# Side-chain substitutions in a minibinder against a bacterial sulfurtransferase

The binder covers a largely helical patch of a bacterial sulfurtransferase, where methionine and isoleucine side chains lie among serines and arginines. It is an 86-residue minibinder that presents its third and fourth helices to this surface.

Target sequence: MDVIETDAEGYLRDLSQWSRDVAKRIARDAGVTLGPDHWRLIGVVRDFYGETGVSPAMRPLVKLARERLGDEFGSSIALMRLFPGNPAKLVAKVGGLPRPTNCL

Starting binder sequence: SPTPLSKAQRLAIIYEITRKFVEAGSEREIRGVMDEYEMSAQYFIDEDLILLEREVNRRAPGNVIAMDLLQEFLTILYAISQAAAQ

Predicted complex (target, then binder):
Amino acid sequence: MDVIETDAEGYLRDLSQWSRDVAKRIARDAGVTLGPDHWRLIGVVRDFYGETGVSPAMRPLVKLARERLGDEFGSSIALMRLFPGNPAKLVAKVGGLPRPTNCL
Amino acid sequence: SPTPLSKAQRLAIIYEITRKFVEAGSEREIRGVMDEYEMSAQYFIDEDLILLEREVNRRAPGNVIAMDLLQEFLTILYAISQAAAQ
């Protein structure tokens, strides 16, 4: 069993340790099985982080998901189906990214 | 499980919530609306909640406090609606 170092809230301490297998483990600990739509959203958020240096908060995330993945992803409900509770926090955690900020 | 409401009944409640969110003059008033309507979510389907988010955003765009509270409210409403659907 690989030891993956996370902080008290479950975020990776070393973001370079991220992999799809790490993502699956983090998601499973949160009760989520990753499917194609999950990976699409993870990809969007990871790309956005690479472009901007931030993980989007909930409202920017809904807008970003609509813009990049289409209207079917463009609601809080659509995101909560994929990542229950707080989708912005959970998708960043699963995607090996830092906590969301309100920069956008 | 609760007795279902008709589509017309659910829409009436959604538009009533929307109006009260838009017309509220303070965070305290918005939280009062949230408390009043929280359990109505036992009758809602996903499309009702999607409509609520769309309508509040359309009518009060840029009201940061209302938008933050709407996110909190939608999280609660979704949880209740999913529990009722079991």

All structures and binding outcomes here are predictions, with no experimental measurements behind them. Each variant carries substitutions in the binder and is compared with the reference, the best design so far, which at first is the starting sequence.

## 1. p.Asp46Ser, p.Ile50Arg, p.Gln71Phe, p.Leu74Val

On helix 3, Asp46 forms a salt bridge with target Arg81, and Ile50 rests against target Ser75 and Ile77. On helix 4, Gln71 hydrogen-bonds to target Ser76, which Leu74 grazes.

Once these substitutions are introduced, the design becomes a far weaker predicted binder, with no reliable pose. Removing an acid and adding a positive charge near target Arg81 may contribute, though no single change is isolated.

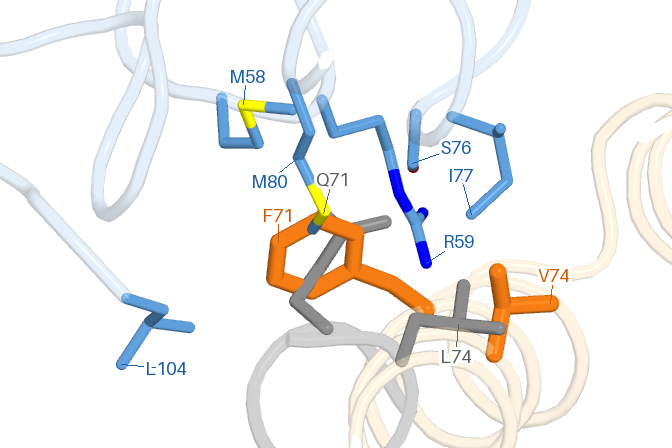
Substitutions p.Gln71Phe and p.Leu74Val near target Met58, Arg59 and Ser76, with old side chains gray, new ones orange and target residues blue. In every panel, a dashed line is a polar contact in that particular model; the text goes by what most predictions agree on, which may be fewer bonds.

## 2. p.Leu49Tyr, p.Glu53Gln, p.Asp68Asn, p.Leu74Val

On helix 3, Leu49 leans on target Ile77, while Glu53 hydrogen-bonds to target Ser76, including its backbone. Binder Asp68 and Leu74 make only glancing contacts.

Introduced into the reference, this set produces a large loss in predicted binding. The binder cannot be placed confidently, perhaps because glutamine accepts hydrogen bonds less well than glutamate, or because tyrosine crowds target Ile77.

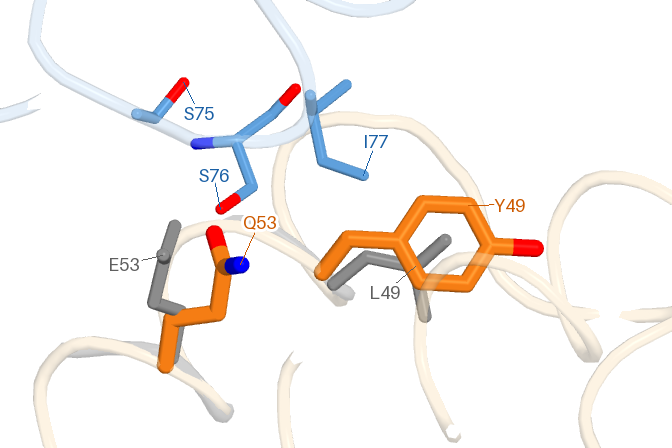
Substitutions p.Glu53Gln and p.Leu49Tyr, overlaid on the reference pose, with target Ser75, Ser76 and Ile77.

## 3. p.Asp46Glu, p.Ile50Asn, p.Asp68Gln, p.Gln71Trp

Binder Asp46 and Ile50 both touch target Ile77. Gln71 lies against target Met58 and Arg59, and Asp68 brushes that arginine.

Under these substitutions, predicted binding is much worse, and the pose is uncertain. Plausible causes include a polar amide beside target Ile77 and a bulky indole at binder position 71.

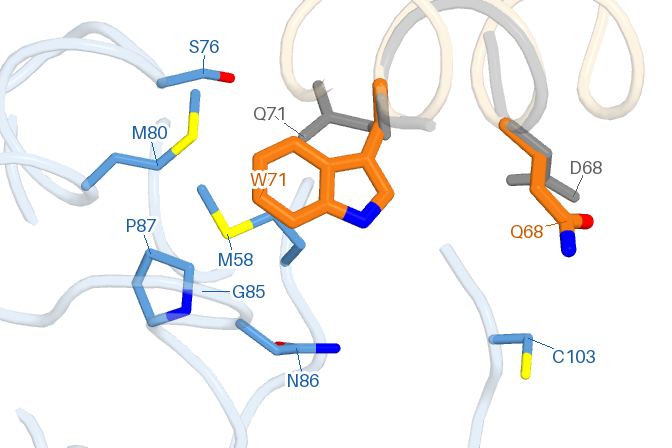
Substitutions p.Gln71Trp and p.Asp68Gln with target Met58, Ser76 and Met80.

## 4. p.Glu53Arg

This changes only Glu53, the helix 3 residue hydrogen-bonded to target Ser76.

It is through p.Glu53Arg that the binder is modified, and its predicted affinity falls steeply. No dependable pose emerges. Arginine's side chain cannot accept a hydrogen bond from a backbone amide, so the binder probably loses an anchor.

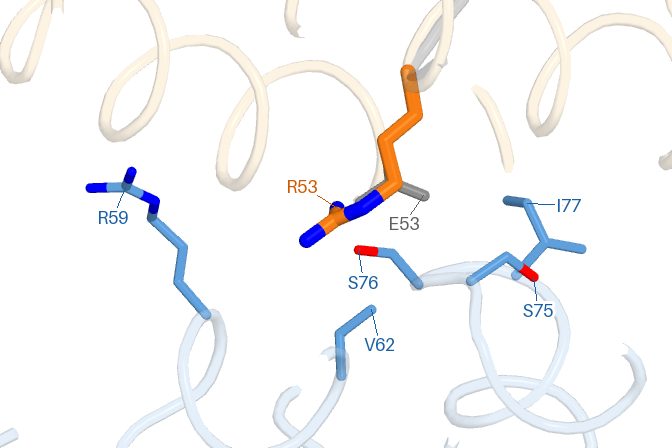
Substitution p.Glu53Arg, overlaid on the reference pose, with target Arg59, Ser75 and Ser76.

## 5. p.Val64Asp

Val64, on helix 4, only just reaches target Arg59.

With p.Val64Asp, predicted affinity is greatly improved over the reference. The aspartate forms a salt bridge with that arginine, which likely explains the gain: a marginal nonpolar contact becomes a charge pair. This variant becomes the reference.

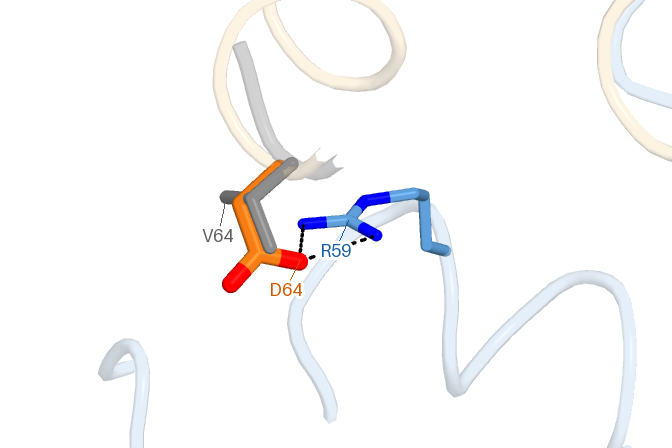
Substitution p.Val64Asp beside target Arg59.

## 6. p.Thr75Met

Further along helix 4, Thr75 skims target Met80 and Gly85.

Once p.Thr75Met is introduced, the design is predicted to bind more tightly. Met75 settles against target Met58, Met80 and Asn86, although binder Ile50 loses contact with target Ser75. The long, flexible side chain seems to reach nonpolar surface that threonine cannot. Met75 is carried forward.

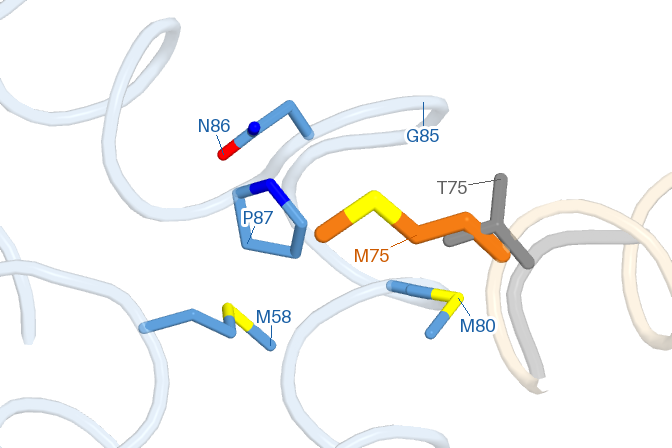
Substitution p.Thr75Met among target Met58, Met80, Gly85 and Asn86.

## 7. p.Asp64Glu, p.Met67His, p.Gln71Tyr, p.Leu74His

All four sit on helix 4. Asp64, Met67 and Gln71 meet target Arg59, while Leu74 lightly touches target Ser76 and Met80.

Together the substitutions produce a large loss in modelled binding. Glu64 keeps the salt bridge, Tyr71 extends to target Val62, and His74 hydrogen-bonds to target Ser76, but His67 nearly loses the arginine. The added contacts may not repay that loss and the cost of burying polar rings.

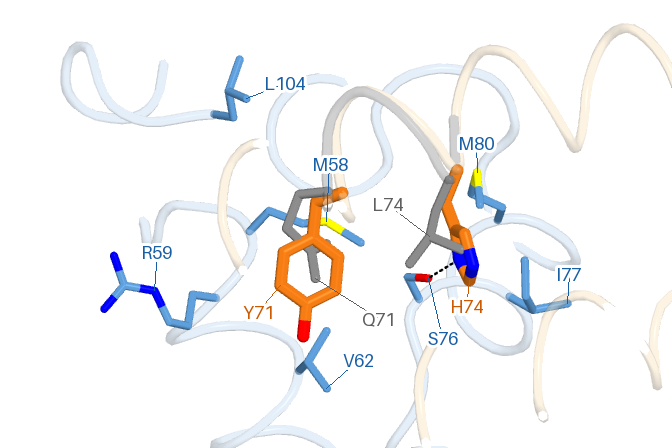
Substitutions p.Gln71Tyr and p.Leu74His with target Met58, Arg59, Val62 and Ser76.

## 8. p.Ile50Leu

In the reference, Ile50 on helix 3 rests on target Ile77.

Under p.Ile50Leu, predicted binding is worse. Leucine keeps that contact, and binder Asp68 gains one with target Leu104, so the contacts do not explain the decline. Isoleucine's branching may simply fit better.

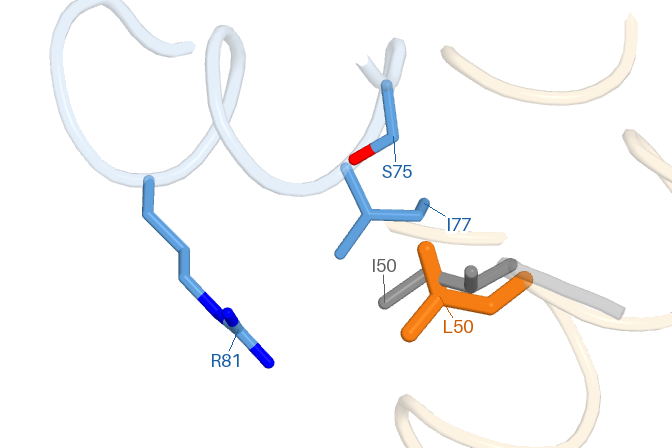
Substitution p.Ile50Leu with target Ser75, Ile77 and Arg81.

## 9. p.Asp64Glu

Asp64, the salt-bridge partner of target Arg59, is lengthened by one methylene.

The binder's predicted affinity holds about steady. The bridge persists, and binder Asp68 again meets target Leu104. Charge appears to matter more than length here, presumably because arginine is flexible. The reference keeps Asp64.

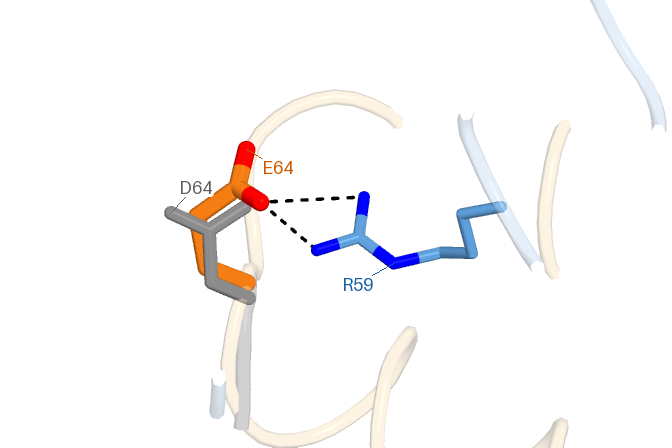
Substitution p.Asp64Glu beside target Arg59.

## 10. p.Asp46Leu, p.Ile50Val, p.Glu53Asp, p.Glu72Tyr

Binder Asp46, Ile50 and Glu53 engage target Arg81, Ile77 and Ser76, respectively. Glu72, on helix 4, has no consistent partner on the target.

For this set, predicted affinity is sharply diminished, and no trustworthy pose results. Helix 3 loses a charge and has two contacting side chains shortened, any of which could loosen its hold.

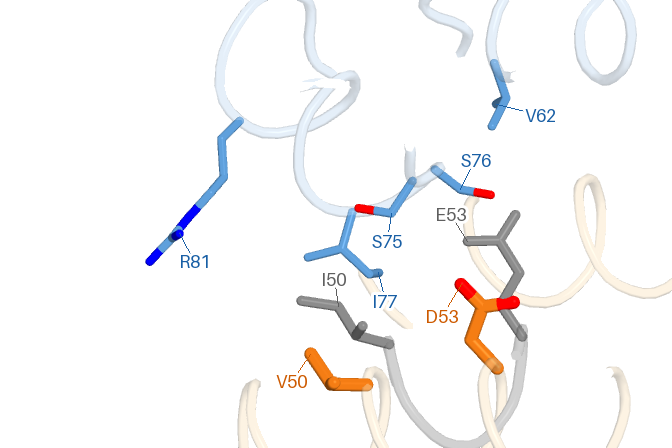
Substitutions p.Glu53Asp and p.Ile50Val with target Ser75, Ser76 and Ile77.

## 11. p.Glu53Asp

Here Glu53 alone is shortened. It lies against target Ser75 and Ser76, hydrogen-bonding to the latter.

Once p.Glu53Asp is introduced, the design becomes a much weaker predicted binder. Aspartate only grazes the two serines, and the hydrogen bonds disappear. With charge unchanged, reach is the likely problem: unlike an arginine side chain, the target backbone cannot easily move to meet a shorter partner.

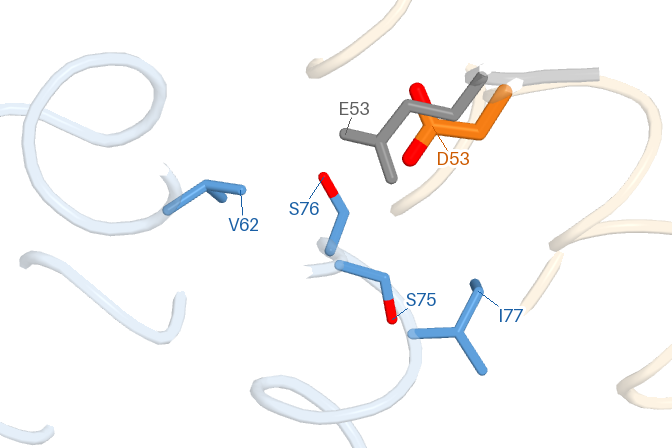
Substitution p.Glu53Asp with target Val62, Ser75, Ser76 and Ile77.

## 12. p.Asp46Asn, p.Leu49Glu, p.Ile50Tyr, p.Asp64Ser

Binder Asp46 and Asp64 pair with target Arg81 and Arg59, while Leu49 and Ile50 flank target Ile77.

Introduced into the reference, these substitutions produce a heavy loss in predicted binding, leaving the pose unresolved. Neutralizing both acids and putting a charge beside a hydrophobic residue could each be costly.

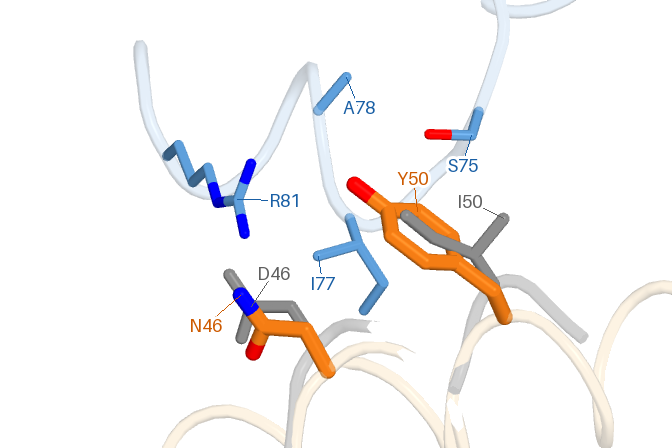
Substitutions p.Ile50Tyr and p.Asp46Asn with target Ser75, Ile77 and Arg81.

## 13. p.Gly62Asp, p.Met67Leu, p.Phe73Trp, p.Tyr78Phe

On helix 4, Met67 touches target Arg59, and Tyr78 covers target Ile77 and Met80. Binder Phe73 and the loop residue Gly62 make no lasting target contact.

Under these substitutions, predicted binding is essentially unaffected, and the reference stands. Leu67 and Phe78 keep the same partners, while Asp62 and Trp73 stay outside the interface. Binder Ile50 regains target Ser75, but Met75 loses target Met58. The tyrosine hydroxyl looks dispensable, though opposing effects could cancel.

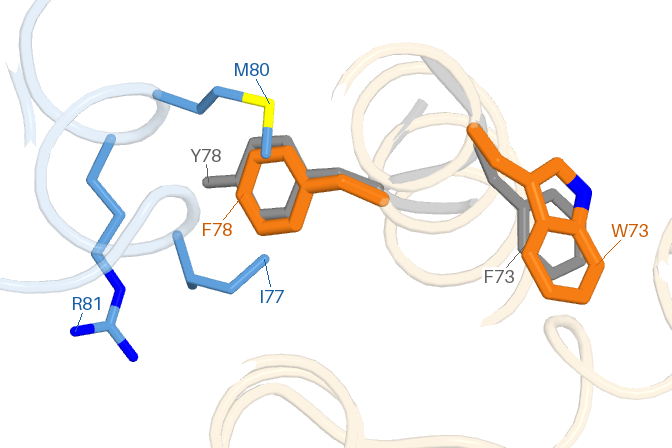
Substitutions p.Tyr78Phe and p.Phe73Trp with target Ile77, Met80 and Arg81.

## 14. p.Ala41Gly, p.Met67Leu, p.Gln71Ser, p.Tyr78Phe

The substitutions at 67 and 78 recur with different companions. Ala41, on helix 2, has no stable target contact, whereas Gln71 touches target Met58 and Arg59 and hydrogen-bonds to target Ser76.

With the binder modified this way, predicted affinity rises, and all four changes enter the reference. Leu67 stays on target Arg59, Phe78 adds target Arg81, and Gly41 remains uninvolved. Ser71 gives up the hydrogen bond and most of its packing. Comparison with variant 13 suggests that a smaller residue at 71 may ease the fit, but no substitution can be credited alone.

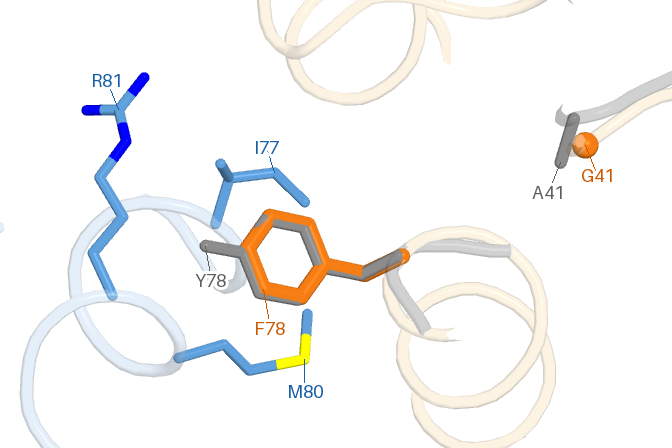
Substitutions p.Tyr78Phe and p.Ala41Gly with target Ile77, Met80 and Arg81.

## 15. p.Ser71Asn

Ser71 now makes only faint contact with target Met58 and Arg59.

With p.Ser71Asn, predicted affinity is diminished versus the reference, even though asparagine sits more fully against target Met58. Burying an amide against nonpolar surface may cost more than the contact returns.

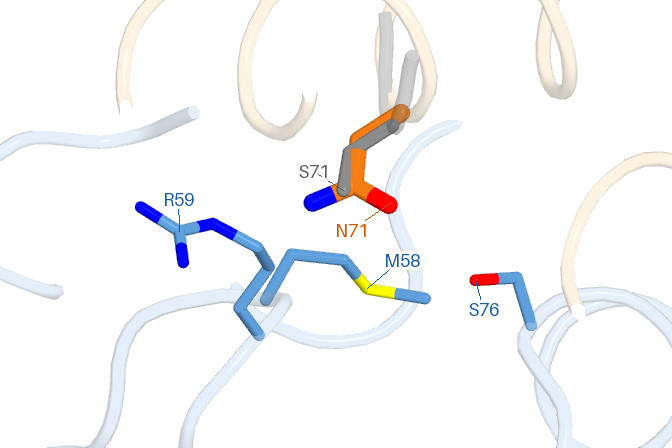
Substitution p.Ser71Asn with target Met58, Arg59 and Ser76.

## 16. p.Leu49Gln

Leu49 gives helix 3 a hydrophobic contact with target Ile77.

Once p.Leu49Gln is introduced, the design is expected to bind more weakly. Glutamine still reaches the isoleucine, but its polar tip is probably a poorer match for that hydrocarbon surface.

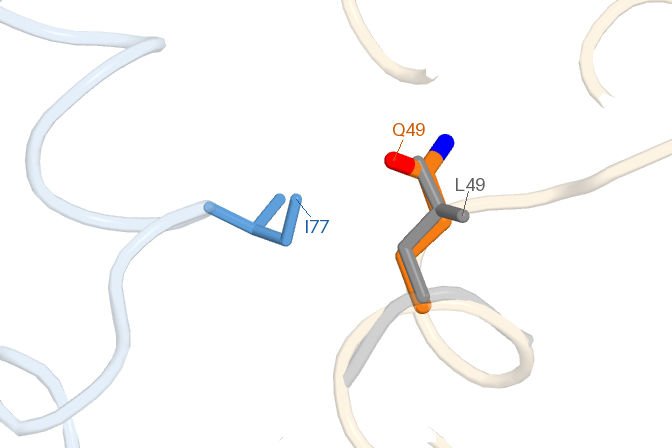
Substitution p.Leu49Gln beside target Ile77.

## 17. p.Ile50Val, p.Asp64Val, p.Ser71Glu, p.Met75Leu

Binder Ile50 touches target Ile77, and Asp64 pairs with target Arg59, which Ser71 skims. Met75 spans target Met58, Met80, Gly85 and Asn86.

This combination produces a large loss in computed binding. Val50 keeps its contact and Glu71 hydrogen-bonds to target Ser76, but the salt bridge from 64 vanishes and Leu75 retains only target Met80. Those losses are likely contributors, given variants 5 and 6.

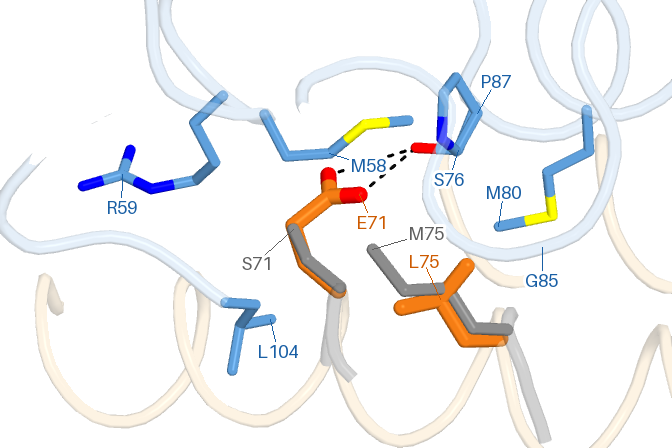
Substitutions p.Met75Leu and p.Ser71Glu with target Met58, Arg59, Ser76 and Met80.

## 18. p.Leu67His

Leu67, on helix 4, lies against target Arg59.

Under p.Leu67His, modelled binding is worse. Histidine keeps the contact and even adds a hydrogen bond to the arginine, so the contacts offer no clear cause. Methionine and leucine may serve better because they are cheaper to remove from water.

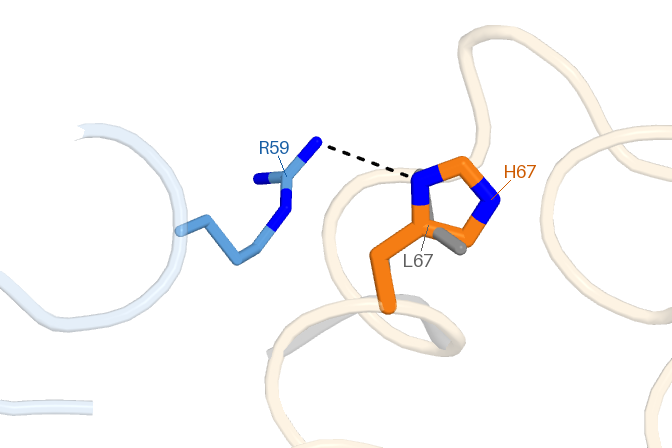
Substitution p.Leu67His beside target Arg59.

## 19. p.Glu53His, p.Leu67Glu, p.Ser71Arg, p.Phe78Glu

Binder Glu53 holds target Ser76, Leu67 and Ser71 lie by target Arg59, and Phe78 covers target Ile77, Met80 and Arg81.

With these modifications, predicted affinity falls a long way, and no convincing pose remains. The likely anchor at 53 is gone, two hydrophobic residues become charged, and an arginine is placed near target Arg59. Their separate shares are unknown.

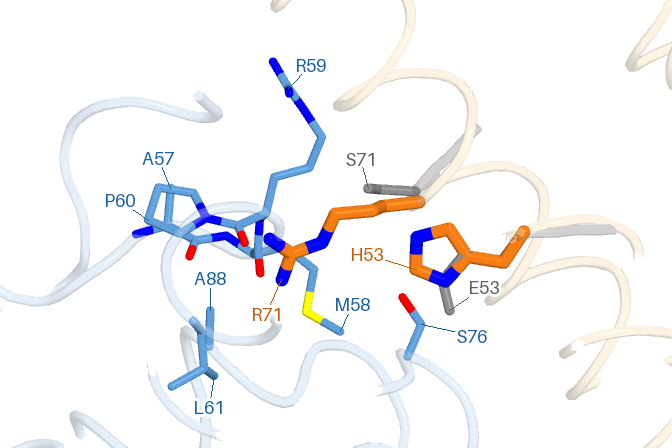
Substitutions p.Glu53His and p.Ser71Arg, overlaid on the reference pose, with target Met58, Arg59 and Ser76.

## What this target wants from a binder

The best design is variant 14, which has a confidently modelled interface and far better predicted binding than the start. It carries p.Ala41Gly, p.Val64Asp, p.Met67Leu, p.Gln71Ser, p.Thr75Met and p.Tyr78Phe.

Final binder sequence: SPTPLSKAQRLAIIYEITRKFVEAGSEREIRGVMDEYEMSGQYFIDEDLILLEREVNRRAPGNDIALDLLSEFLMILFAISQAAAQ

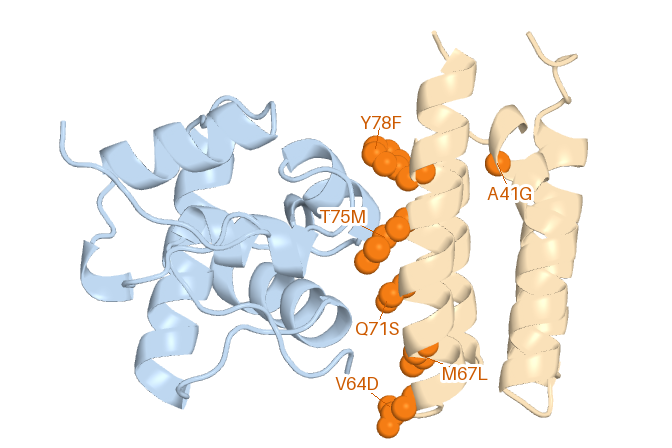
The whole final complex, with the target pale blue, the binder pale orange and side chains that differ from the start as orange spheres.

On helix 3, the predictions favor glutamate at 53, long enough to hydrogen-bond to target Ser76, and hydrophobic Leu49 and Ile50 against target Ile77. Asp46 pairs with target Arg81, although its contribution is never tested alone.

On helix 4, they favor an acid of either length at 64 and a nonpolar residue at 67, both facing target Arg59. In the final model, binder Asp68 also bridges to that arginine and touches target Leu104. Methionine suits 75, where it reaches target Met58, Met80 and the adjoining loop, while an aromatic ring at 78 covers target Ile77 and Met80. At 71, serine is preferred to asparagine.

The predictions argue against shortening Glu53 or reversing its charge, placing polar residues at 49 or 67, and even exchanging Ile50 for leucine. An extra contact or hydrogen bond is no guarantee: the modelled interface does best with acids facing the target's arginines and serines, and nonpolar side chains covering its isoleucine and methionines.